Fitting a nanobody to an actinomycete thioredoxin domain

How does a binder grip a surface on which small polar side chains, greasy patches and charges lie side by side? Burying hydrocarbon is favorable, but every polar group stripped of its water needs a new partner. This site, made largely of loops with some helix and strand, poses that problem on a thioredoxin domain-containing protein from Actinomycetota.

Target sequence: MRVDSGERANLAFVATDPSTHLTVATMDGAEQTLSQWLTTFNLLVVVIDPYTHESGWIIPTTDRIFAHYEEADVRCAFLVTGNGDGARQYLGKYADRWLVLTDENRELVGSLSLDRLPALIHIGQDGSLVGSAEGWDPPQWRQVLEGVEEAMAWRSRPLLPTSEDPGAFEGTPALT

Starting nanobody: EVQLVESGGGLVQAGGSLRLSCVASGIIIEDAYMAWYRQPPGNERDWVATIKDDATVYADSVKGRFTVSRDNAKNTLYLQMNSLEPEDTATYYCWDKRYNIWGQGTLVTVSS

Here is the predicted structure of the unmutated complex.
């Protein structure tokens, strides 16, 4: 499991491997199991709650992350804890650019044992949770992205944070 | 030492009920993020239900039939399982997020 810096004792924020048989739908209703979404690539997901303002604060940062990995061997997606119409309304133009998955009943969120949203999640093709970060915390998000690059034997300059990114925030409860 | 111990499993007929207990020691579970998981024979471990503060969330397969709760005075997490089906047959585990610790599990067998 992961260990954060010594300044943060966050064993309380450990997440768990998701159930790979869970059905995960696209914004327009096409359903596949999590294992089917993992067939070709690892999955890098930003989980957002469309019923909050706070998740929206990280959408531009997420767009930059996904653009950075657009030609890499990783599947990037938003996972929205609402229905497809809500996801489209919440994401606006970004819903046209990126893969958008929905988790309206929060089954995948629960299976991952997430406490705070937004969250950044890296899932390996074998269904294992490779990395997670809950809330917006640039060091934790960098650590997850380093895991993505390690998995791909890929290397890039540090991506986070920039002056355009928001200051760190804890996020909102994942369970409502 | 931090420890979670499940109990209450057993053999039950379809349509029946069971209540599982998860007794915690070495930690205080009041308001804690805790969950129940289950592992059917030969299959991966599946999430069942979570409780944090007063919020609860359930897997669709158990919603309406299972209820998670806790008794702070007894430092115990419960899973009330009603209208049991053979597909509910599994070893049930409780889990605490803060310490990332699992109980040993308790077997529930639902006969048709």
């Amino acid at each position: 499991m992961r260990v954060d810096s010594g300044e943060r004792a966050n064993l309380a924020f450990v997440a768990t491997d998701p159930s790979t048989h869970l059905t995960v739908a696209t914004m327009d209703g096409a359903e596949q199991t999590l294992s089917q979404w993992l067939t070709t690539f690892n999955l890098l997901v930003v989980v957002i709650d469309p019923y909050t303002h706070e998740s929206g604060w990280i959408i531009p940062t997420t767009d930059r992350i996904f653009a950075h990995y657009e030609e890499a061997d990783v599947r990037c997606a938003f996972l929205v804890t609402g229905n497809g119409d809500g996801a489209r309304q919440y994401l606006g133009k970004y819903a046209d650019r990126w893969l958008v998955l929905t988790d309206e009943n929060r089954e995948l969120v629960g299976s991952l044992s997430l406490d705070r949203l937004p969250a950044l999640i890296h899932i390996g093709q074998d269904g294992s949770l490779v990395g997670s970060a809950e809330g917006w915390d640039p060091p934790q998000w960098r650590q997850v992205l380093e895991g993505v690059e390690e998995a791909m034997a890929w290397r890039s300059r540090p991506l986070l944070p920039t002056s355009e990114d928001p200051g760190a925030f804890e996020g909102t409860p994942a369970l409502t | 030492e931090v420890q979670l111990v499940e109990s209450g499993g057993g053999l039950v007929q379809a349509g029946g009920s069971l209540r599982l207990s998860c007794v915690a020691s070495g930690i205080i579970i009041e308001d804690a993020y805790m969950a129940w998981y289950r592992q059917p024979p030969g299959n991966e471990r599946d999430w069942v239900a979570t409780i944090k503060d007063d919020a609860t969330v359930y897997a669709d397969s158990v919603k309406g039939r299972f209820t998670v709760s806790r008794d702070n005075a007894k430092n115990t997490l419960y899973l009330q399982m009603n209208s049991l089906e053979p597909e509910d047959t599994a070893t049930y585990y409780c889990w605490d997020k803060r310490y990332n610790i699992w109980g040993q599990g308790t077997l529930v067998t639902v006969s048709s």

All structures and outcomes here are computed, and none rests on a binding measurement. Numbering runs sequentially along each chain, without an antibody numbering scheme. Each round edits the nanobody that is best so far, the incumbent, and its edits are carried forward only if the variant takes that title.

1. What follows from Tyr33Trp in CDR1 together with Val57Ala in CDR2? Prediction: the variant is far inferior by the score. Tyr33 lies against target Ser113, Leu114, Asp115 and Leu175 and hydrogen-bonds to the Leu114 backbone, while Val57 also touches Leu175. The variant has no reliable pose. Losing the hydroxyl, enlarging the ring or trimming the valine could each be responsible.

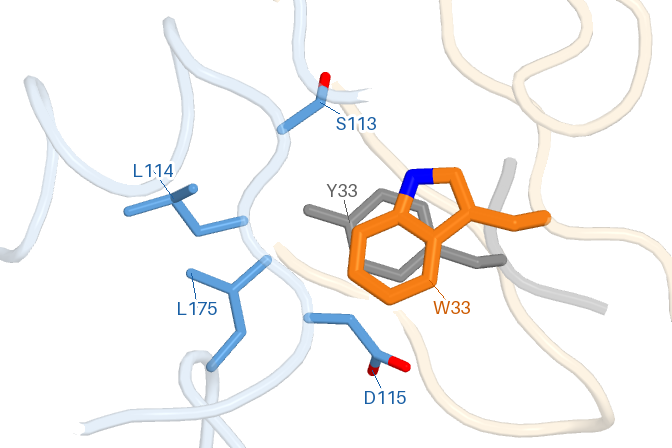
Tyr33Trp beside target Ser113, Leu114, Asp115 and Leu175, with the old side chain gray, the new one orange and target residues blue. Each close-up shows one of several predicted models, with close polar atoms joined by dashes; the text follows the consensus of the predictions, so the two can differ.

2. How do Ala59Arg in CDR2 and Lys97Ile in CDR3 fare? Prediction: they underperform badly in silico. Ala59 only grazes target Glu107, but Lys97 forms a salt bridge with target Glu134, hydrogen-bonds to the Val14 and Ser113 backbones, and rests on Phe13, Val14 and Asp115. Isoleucine cannot supply those polar bonds, a plausible reason why no convincing complex forms, though the arginine may contribute.

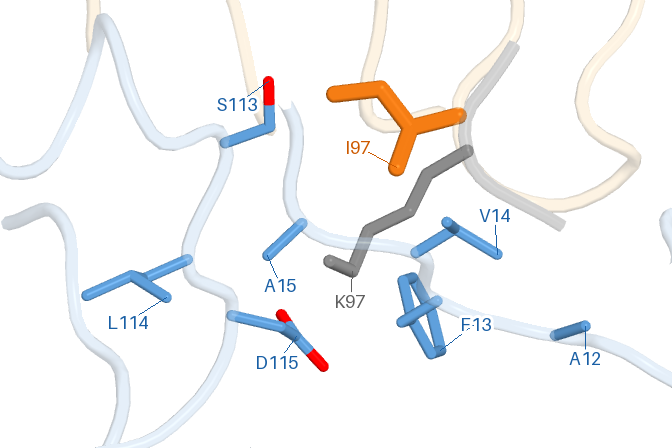
Lys97Ile near target Phe13, Val14, Ser113 and Asp115.

3. What does Arg98Ile do in CDR3? Prediction: the score is essentially unchanged, and the incumbent stays. Arg98 shares a backbone-to-backbone hydrogen bond with target Ala12, whereas isoleucine merely brushes target Leu11. Binder Glu44 also loses its bond to target Thr20. Neither bond appears essential.

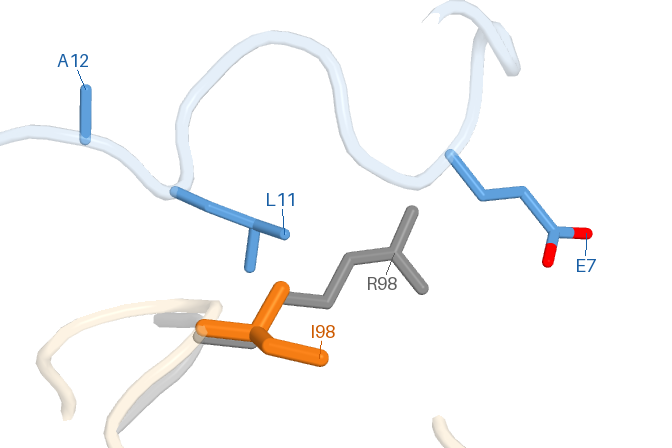
Arg98Ile near target Leu11 and Ala12.

4. What is the effect of Asn100Arg in CDR3? Prediction: variant and incumbent are about level, so the edit is dropped. Asparagine rests on target Val14, and the longer arginine lies on Ala12 and Phe13 instead. Binder Lys97 loses its bond to the Val14 backbone, so gains and losses may cancel.

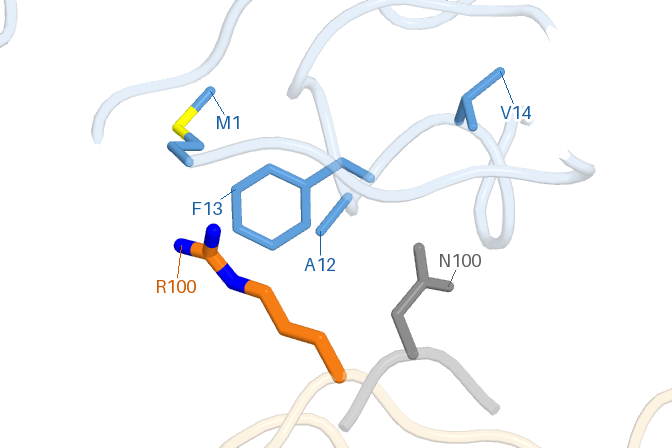
Asn100Arg near target Ala12, Phe13 and Val14.

5. How does Arg98Tyr compare? Prediction: it is a better predicted binder and becomes the incumbent. Tyrosine makes no lasting contact with the target, and the backbone bond to target Ala12 disappears. So do the bond from binder Glu44 to target Thr20 and the salt bridge from binder Lys52 to target Asp115. The contacts do not explain this gain.

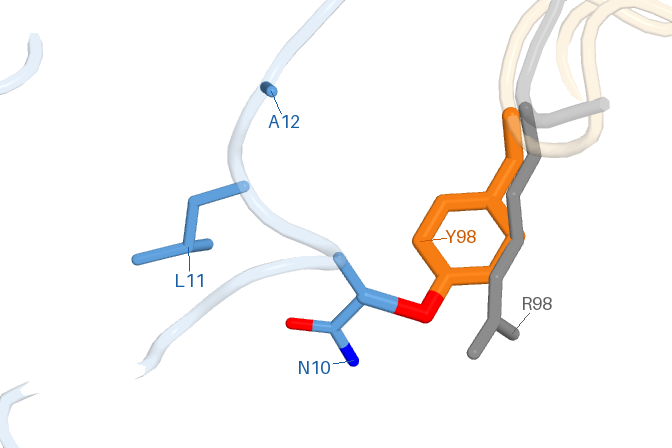
Arg98Tyr near target Asn10, Leu11 and Ala12.

6. What happens with Tyr98Val? Prediction: there is no appreciable change in silico, and Tyr98 is kept. Neither side chain engages the target steadily, although binder Trp47 loses a hydrogen bond to the target Gly110 backbone. An aromatic ring seems unnecessary at position 98.

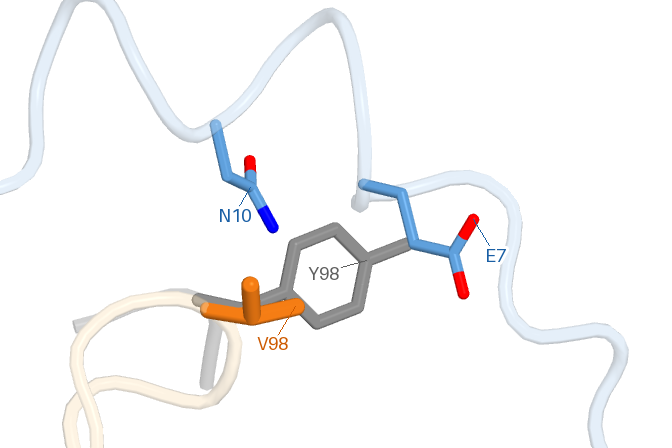
Tyr98Val near target Glu7 and Asn10.

7. Where does Lys97Phe leave the design? Prediction: predicted affinity is much lower. In the incumbent, lysine pairs with target Glu134, bonds to the Ser113 backbone and lies along Asp115. Phenylalanine has neither charge nor a side-chain hydrogen-bond donor, and no dependable pose is found. This single edit isolates the lysine's importance and suggests that these acidic surroundings need a flexible cation.

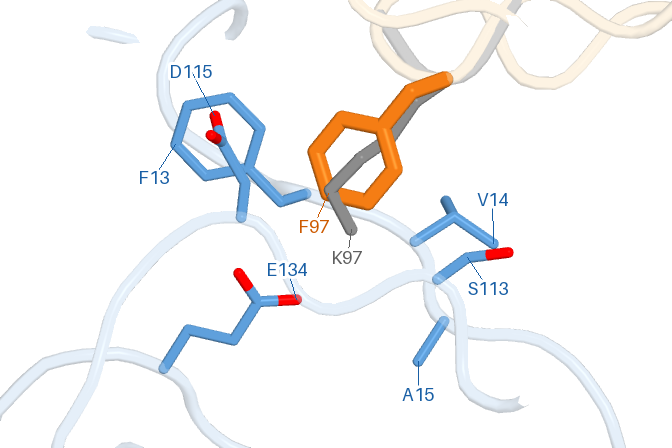
Lys97Phe, with the variant laid onto the earlier design's pose, near target Ser113, Asp115 and Glu134.

8. What comes of Trp95Ser with Tyr98Gln, both in CDR3? Prediction: the pair yields a far poorer predicted binder. Trp95 covers target Thr16 and Ser113, while Tyr98 has no stable partner. The variant cannot be placed with confidence. Removing the broad indole is the likelier cause, but this round cannot separate the edits.

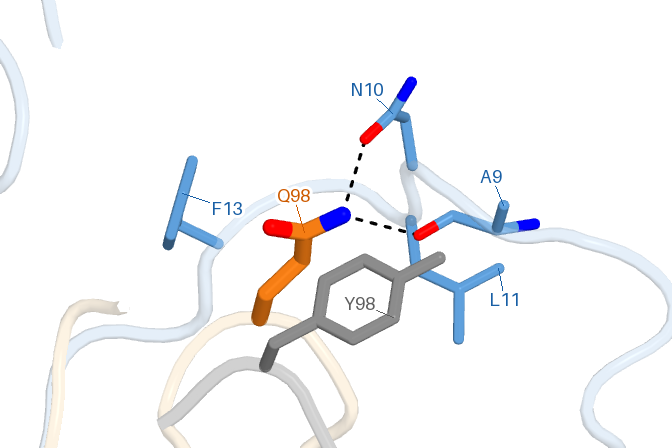
Tyr98Gln near target Asn10, Leu11 and Phe13.

9. How does the design respond to Tyr58Leu in CDR2 plus Lys97Pro? Prediction: by the score, it is greatly inferior. Position 58 skims target Glu107 with either side chain. Proline rests on target Phe13 but lacks the lysine's bonds to Glu134 and Ser113. The nanobody shifts, with binder Tyr33 reaching target Phe13 and binder Asp46 losing its packing on target His21. The new contacts apparently cannot replace the old polar anchor.

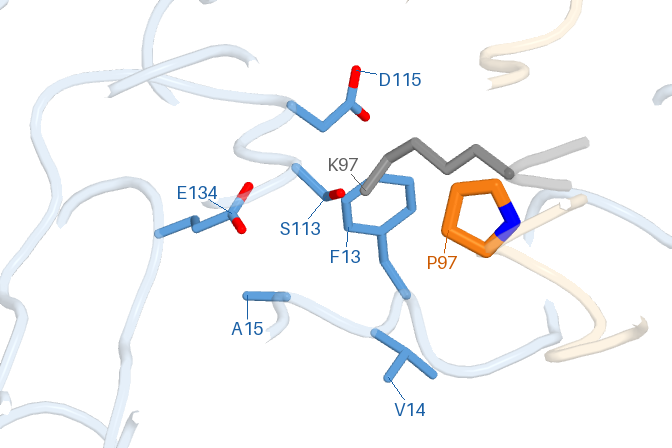
Lys97Pro near target Phe13, Ser113, Asp115 and Glu134.

10. What results from Ala55Phe in CDR2 combined with Trp95Leu? Prediction: the combination underperforms by a wide margin in silico. Ala55 sits against target Leu175 and Thr176, where a phenyl ring may be too large, and leucine offers less flat surface than tryptophan for target Thr16 and Ser113. Either change could explain the lack of a credible pose.

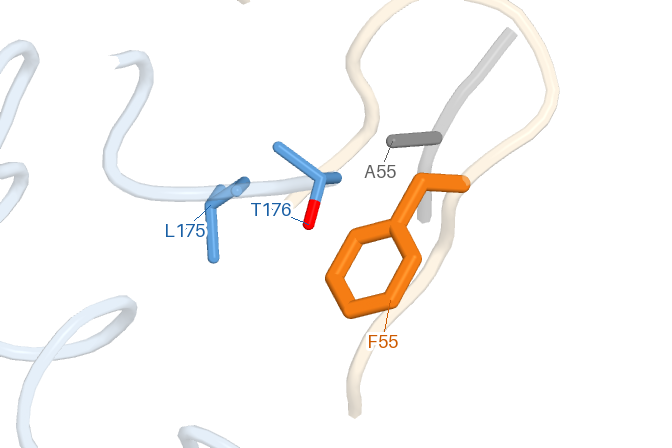
Ala55Phe beside target Leu175 and Thr176.

11. What does Trp95Ser do alone? Prediction: predicted affinity is again far lower. Serine keeps none of the indole's steady contact with target Thr16 and Ser113. The nanobody moves, and binder Tyr37 loses its hydrogen bonds to those same residues, while binder Trp47 picks up target Ser19 and Leu22. Trp95 therefore seems to seat its neighbors as well as cover the target, and its loss could by itself account for round 8.

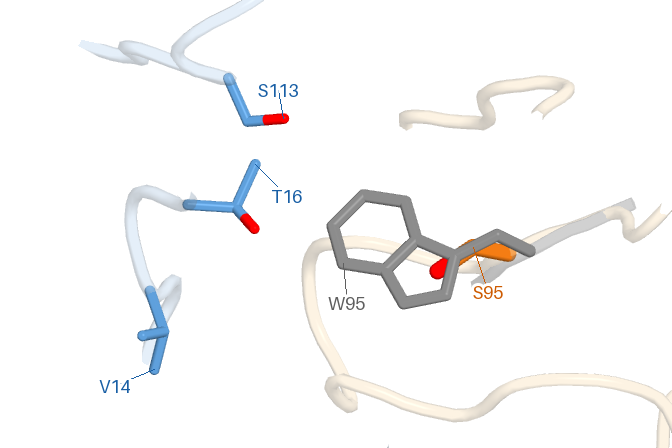
Trp95Ser near target Val14, Thr16 and Ser113.

12. How do Tyr33Ile and Val57Asn perform together? Prediction: the variant is a poorer predicted binder. Of the tyrosine's target partners, isoleucine retains only Asp115, and the bond to the Leu114 backbone is gone. Asn57 still touches target Leu175, but the pose shifts and binder Ala55 loses that contact. The missing phenol is a reasonable suspect, although placing a polar amide against leucine may also cost something.

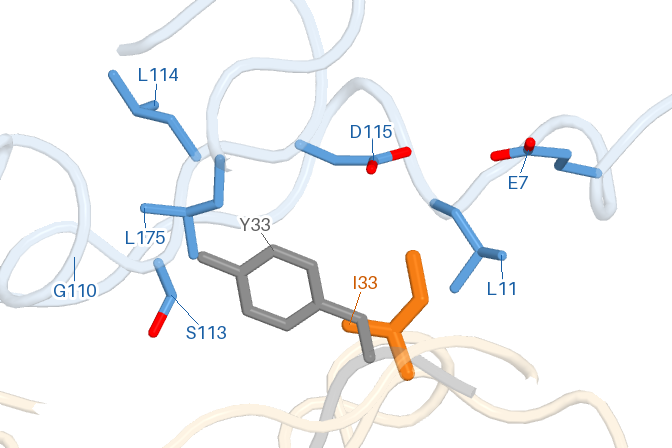
Tyr33Ile near target Ser113, Leu114, Asp115 and Leu175.

13. What follows from Tyr98Asp with Tyr99Lys in CDR3? Prediction: the variant outperforms the incumbent in silico and replaces it. Neither position holds a steady target contact before or after. Elsewhere, binder Val57 gains packing on target Arg106, while binder Tyr37 and Lys97 lose packing on target Thr16 and Asp115 respectively. Charged side chains may suit this part of the loop, but the contacts give no clear explanation, and neither edit can be credited alone.

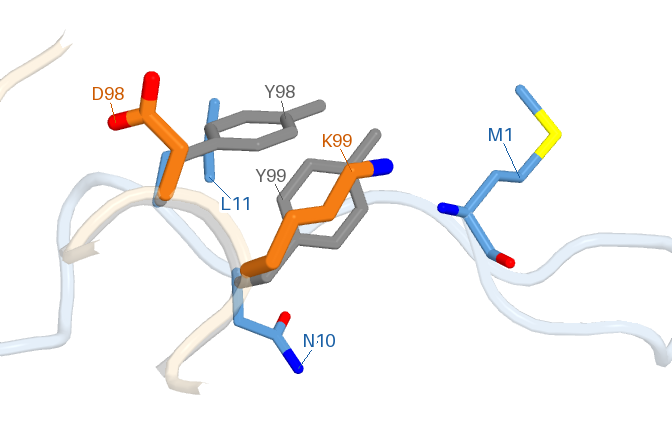
Tyr98Asp and Tyr99Lys near target Met1, Asn10 and Leu11.

14. What is the effect of Tyr33Trp alongside Thr50Leu in CDR2? Prediction: it is a much poorer predicted binder. Tyr33 and Thr50 both touch target Leu175, and the tyrosine also bonds to the target Leu114 backbone. Enlarging both may crowd this shared patch, and no trustworthy pose emerges. Tryptophan at 33 is common to this round and round 1, though never tested alone.

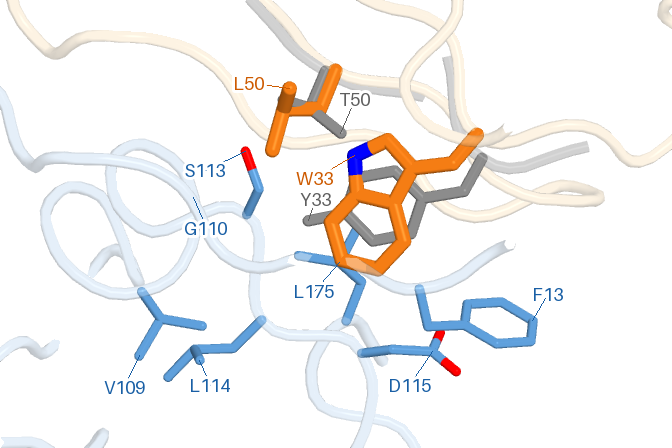
Tyr33Trp and Thr50Leu near target Ser113, Leu114, Asp115 and Leu175.

15. How do Lys97Asn and Asn100Thr fare? Prediction: the pair is heavily inferior by the score. Asn100 only brushes target Val14, whereas Lys97 bonds to the Val14 and Ser113 backbones and pairs with Glu134. Asparagine can donate hydrogen bonds but is short and neutral. With the variant's placement uncertain, the likely lesson is that polarity cannot stand in for reach and charge.

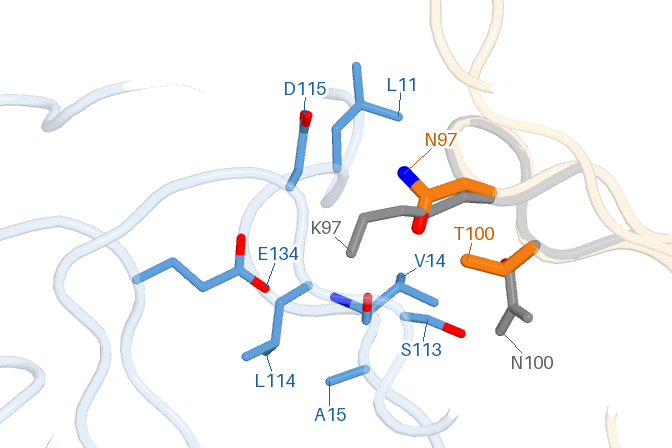
Lys97Asn and Asn100Thr, with the variant laid onto the earlier design's pose, near target Val14, Ser113 and Glu134.

16. What happens with Thr50Met and Ala59Lys? Prediction: predicted affinity is considerably lower. Thr50 meets target Leu175, and Ala59 lies at the edge of target Glu107. A lysine might in principle pair with that glutamate, yet no well-defined complex appears. Either longer side chain may lack room.

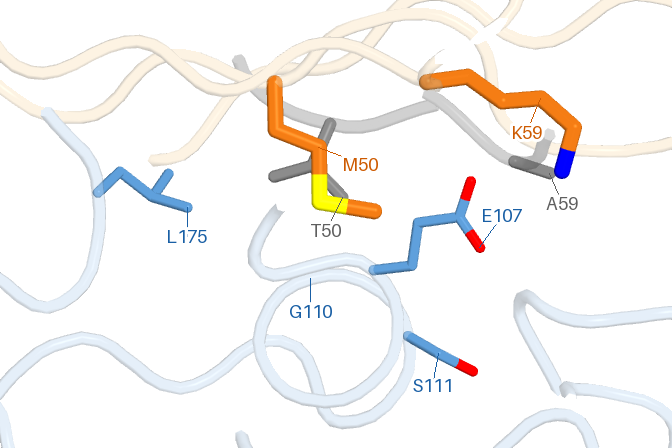
Thr50Met and Ala59Lys near target Glu107, Gly110, Ser111 and Leu175.

17. Where do Val57Lys and Tyr58Val lead? Prediction: in silico, the variant severely underperforms. Val57 nestles against target Arg106 and Leu175, while Tyr58 hardly reaches target Glu107. The variant has no secure pose. Lysine would bring positive charge near an arginine, which may be unfavorable, though losing the neighboring ring could also matter.

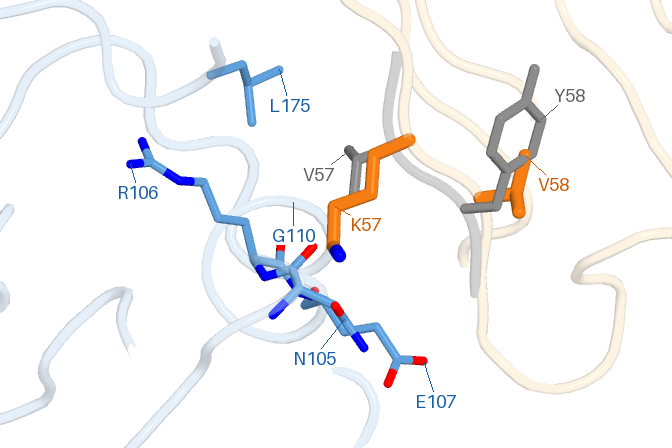
Val57Lys and Tyr58Val, with the variant laid onto the earlier design's pose, near target Arg106, Glu107 and Leu175.

18. What does Ala59Ser do? Prediction: it ties with the incumbent, near enough, and is not adopted. Like alanine, serine makes only glancing contact with target Glu107, so the small hydroxyl seems to be tolerated without adding anything.

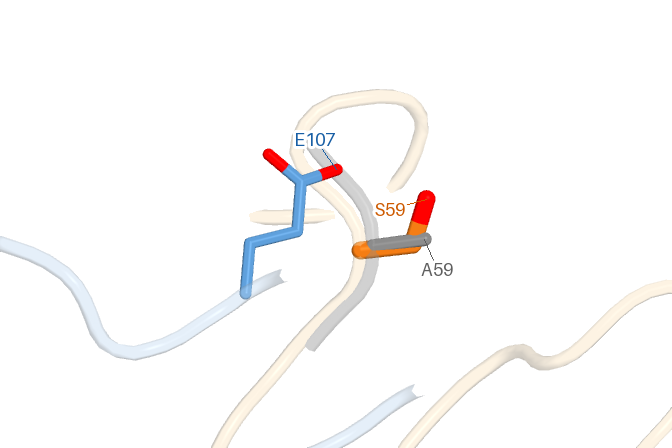
Ala59Ser beside target Glu107.

The overall best is the design from round 13. It differs from the start by Arg98Asp and Tyr99Lys, is superior by the score, and has a confidently predicted interface.

Final nanobody: EVQLVESGGGLVQAGGSLRLSCVASGIIIEDAYMAWYRQPPGNERDWVATIKDDATVYADSVKGRFTVSRDNAKNTLYLQMNSLEPEDTATYYCWDKDKNIWGQGTLVTVSS

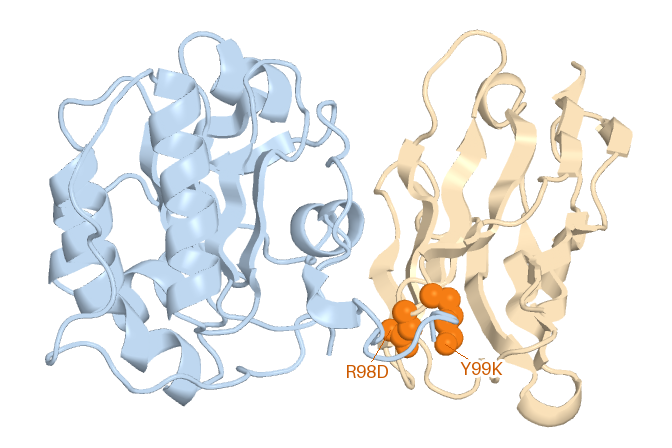
The whole final complex, with the target pale blue, the binder pale orange and side chains that differ from the start shown as orange spheres.

What does this target want? The predictions most clearly favor two binder residues: Lys97, a long cation that reaches target Glu134 and the Val14 and Ser113 backbones, and Trp95, a broad ring over target Thr16 and Ser113. On the weaker evidence of paired edits, they also favor Tyr33, whose phenol suits the target stretch from Ser113 to Asp115, and compact Thr50, Ala55 and Val57 around target Leu175.

The binder's framework completes the modelled interface, although it was never edited. Tyr37 bonds to target Thr16 and Ser113, Asp46 bonds to Ser19 and His21, and Trp47 covers Glu107, Gly110 and Ser111. Binder Asp60 makes a backbone hydrogen bond with target Glu107 despite their like charges.

The predictions argue against neutral residues at binder position 97, against shrinking Trp95 and, less firmly, against replacing Tyr33 or adding bulk or charge around target Leu175. They favor leaving those contacts intact and varying the binder's CDR3 at positions 98 and 99, where aspartate with lysine does best without steadily touching the target.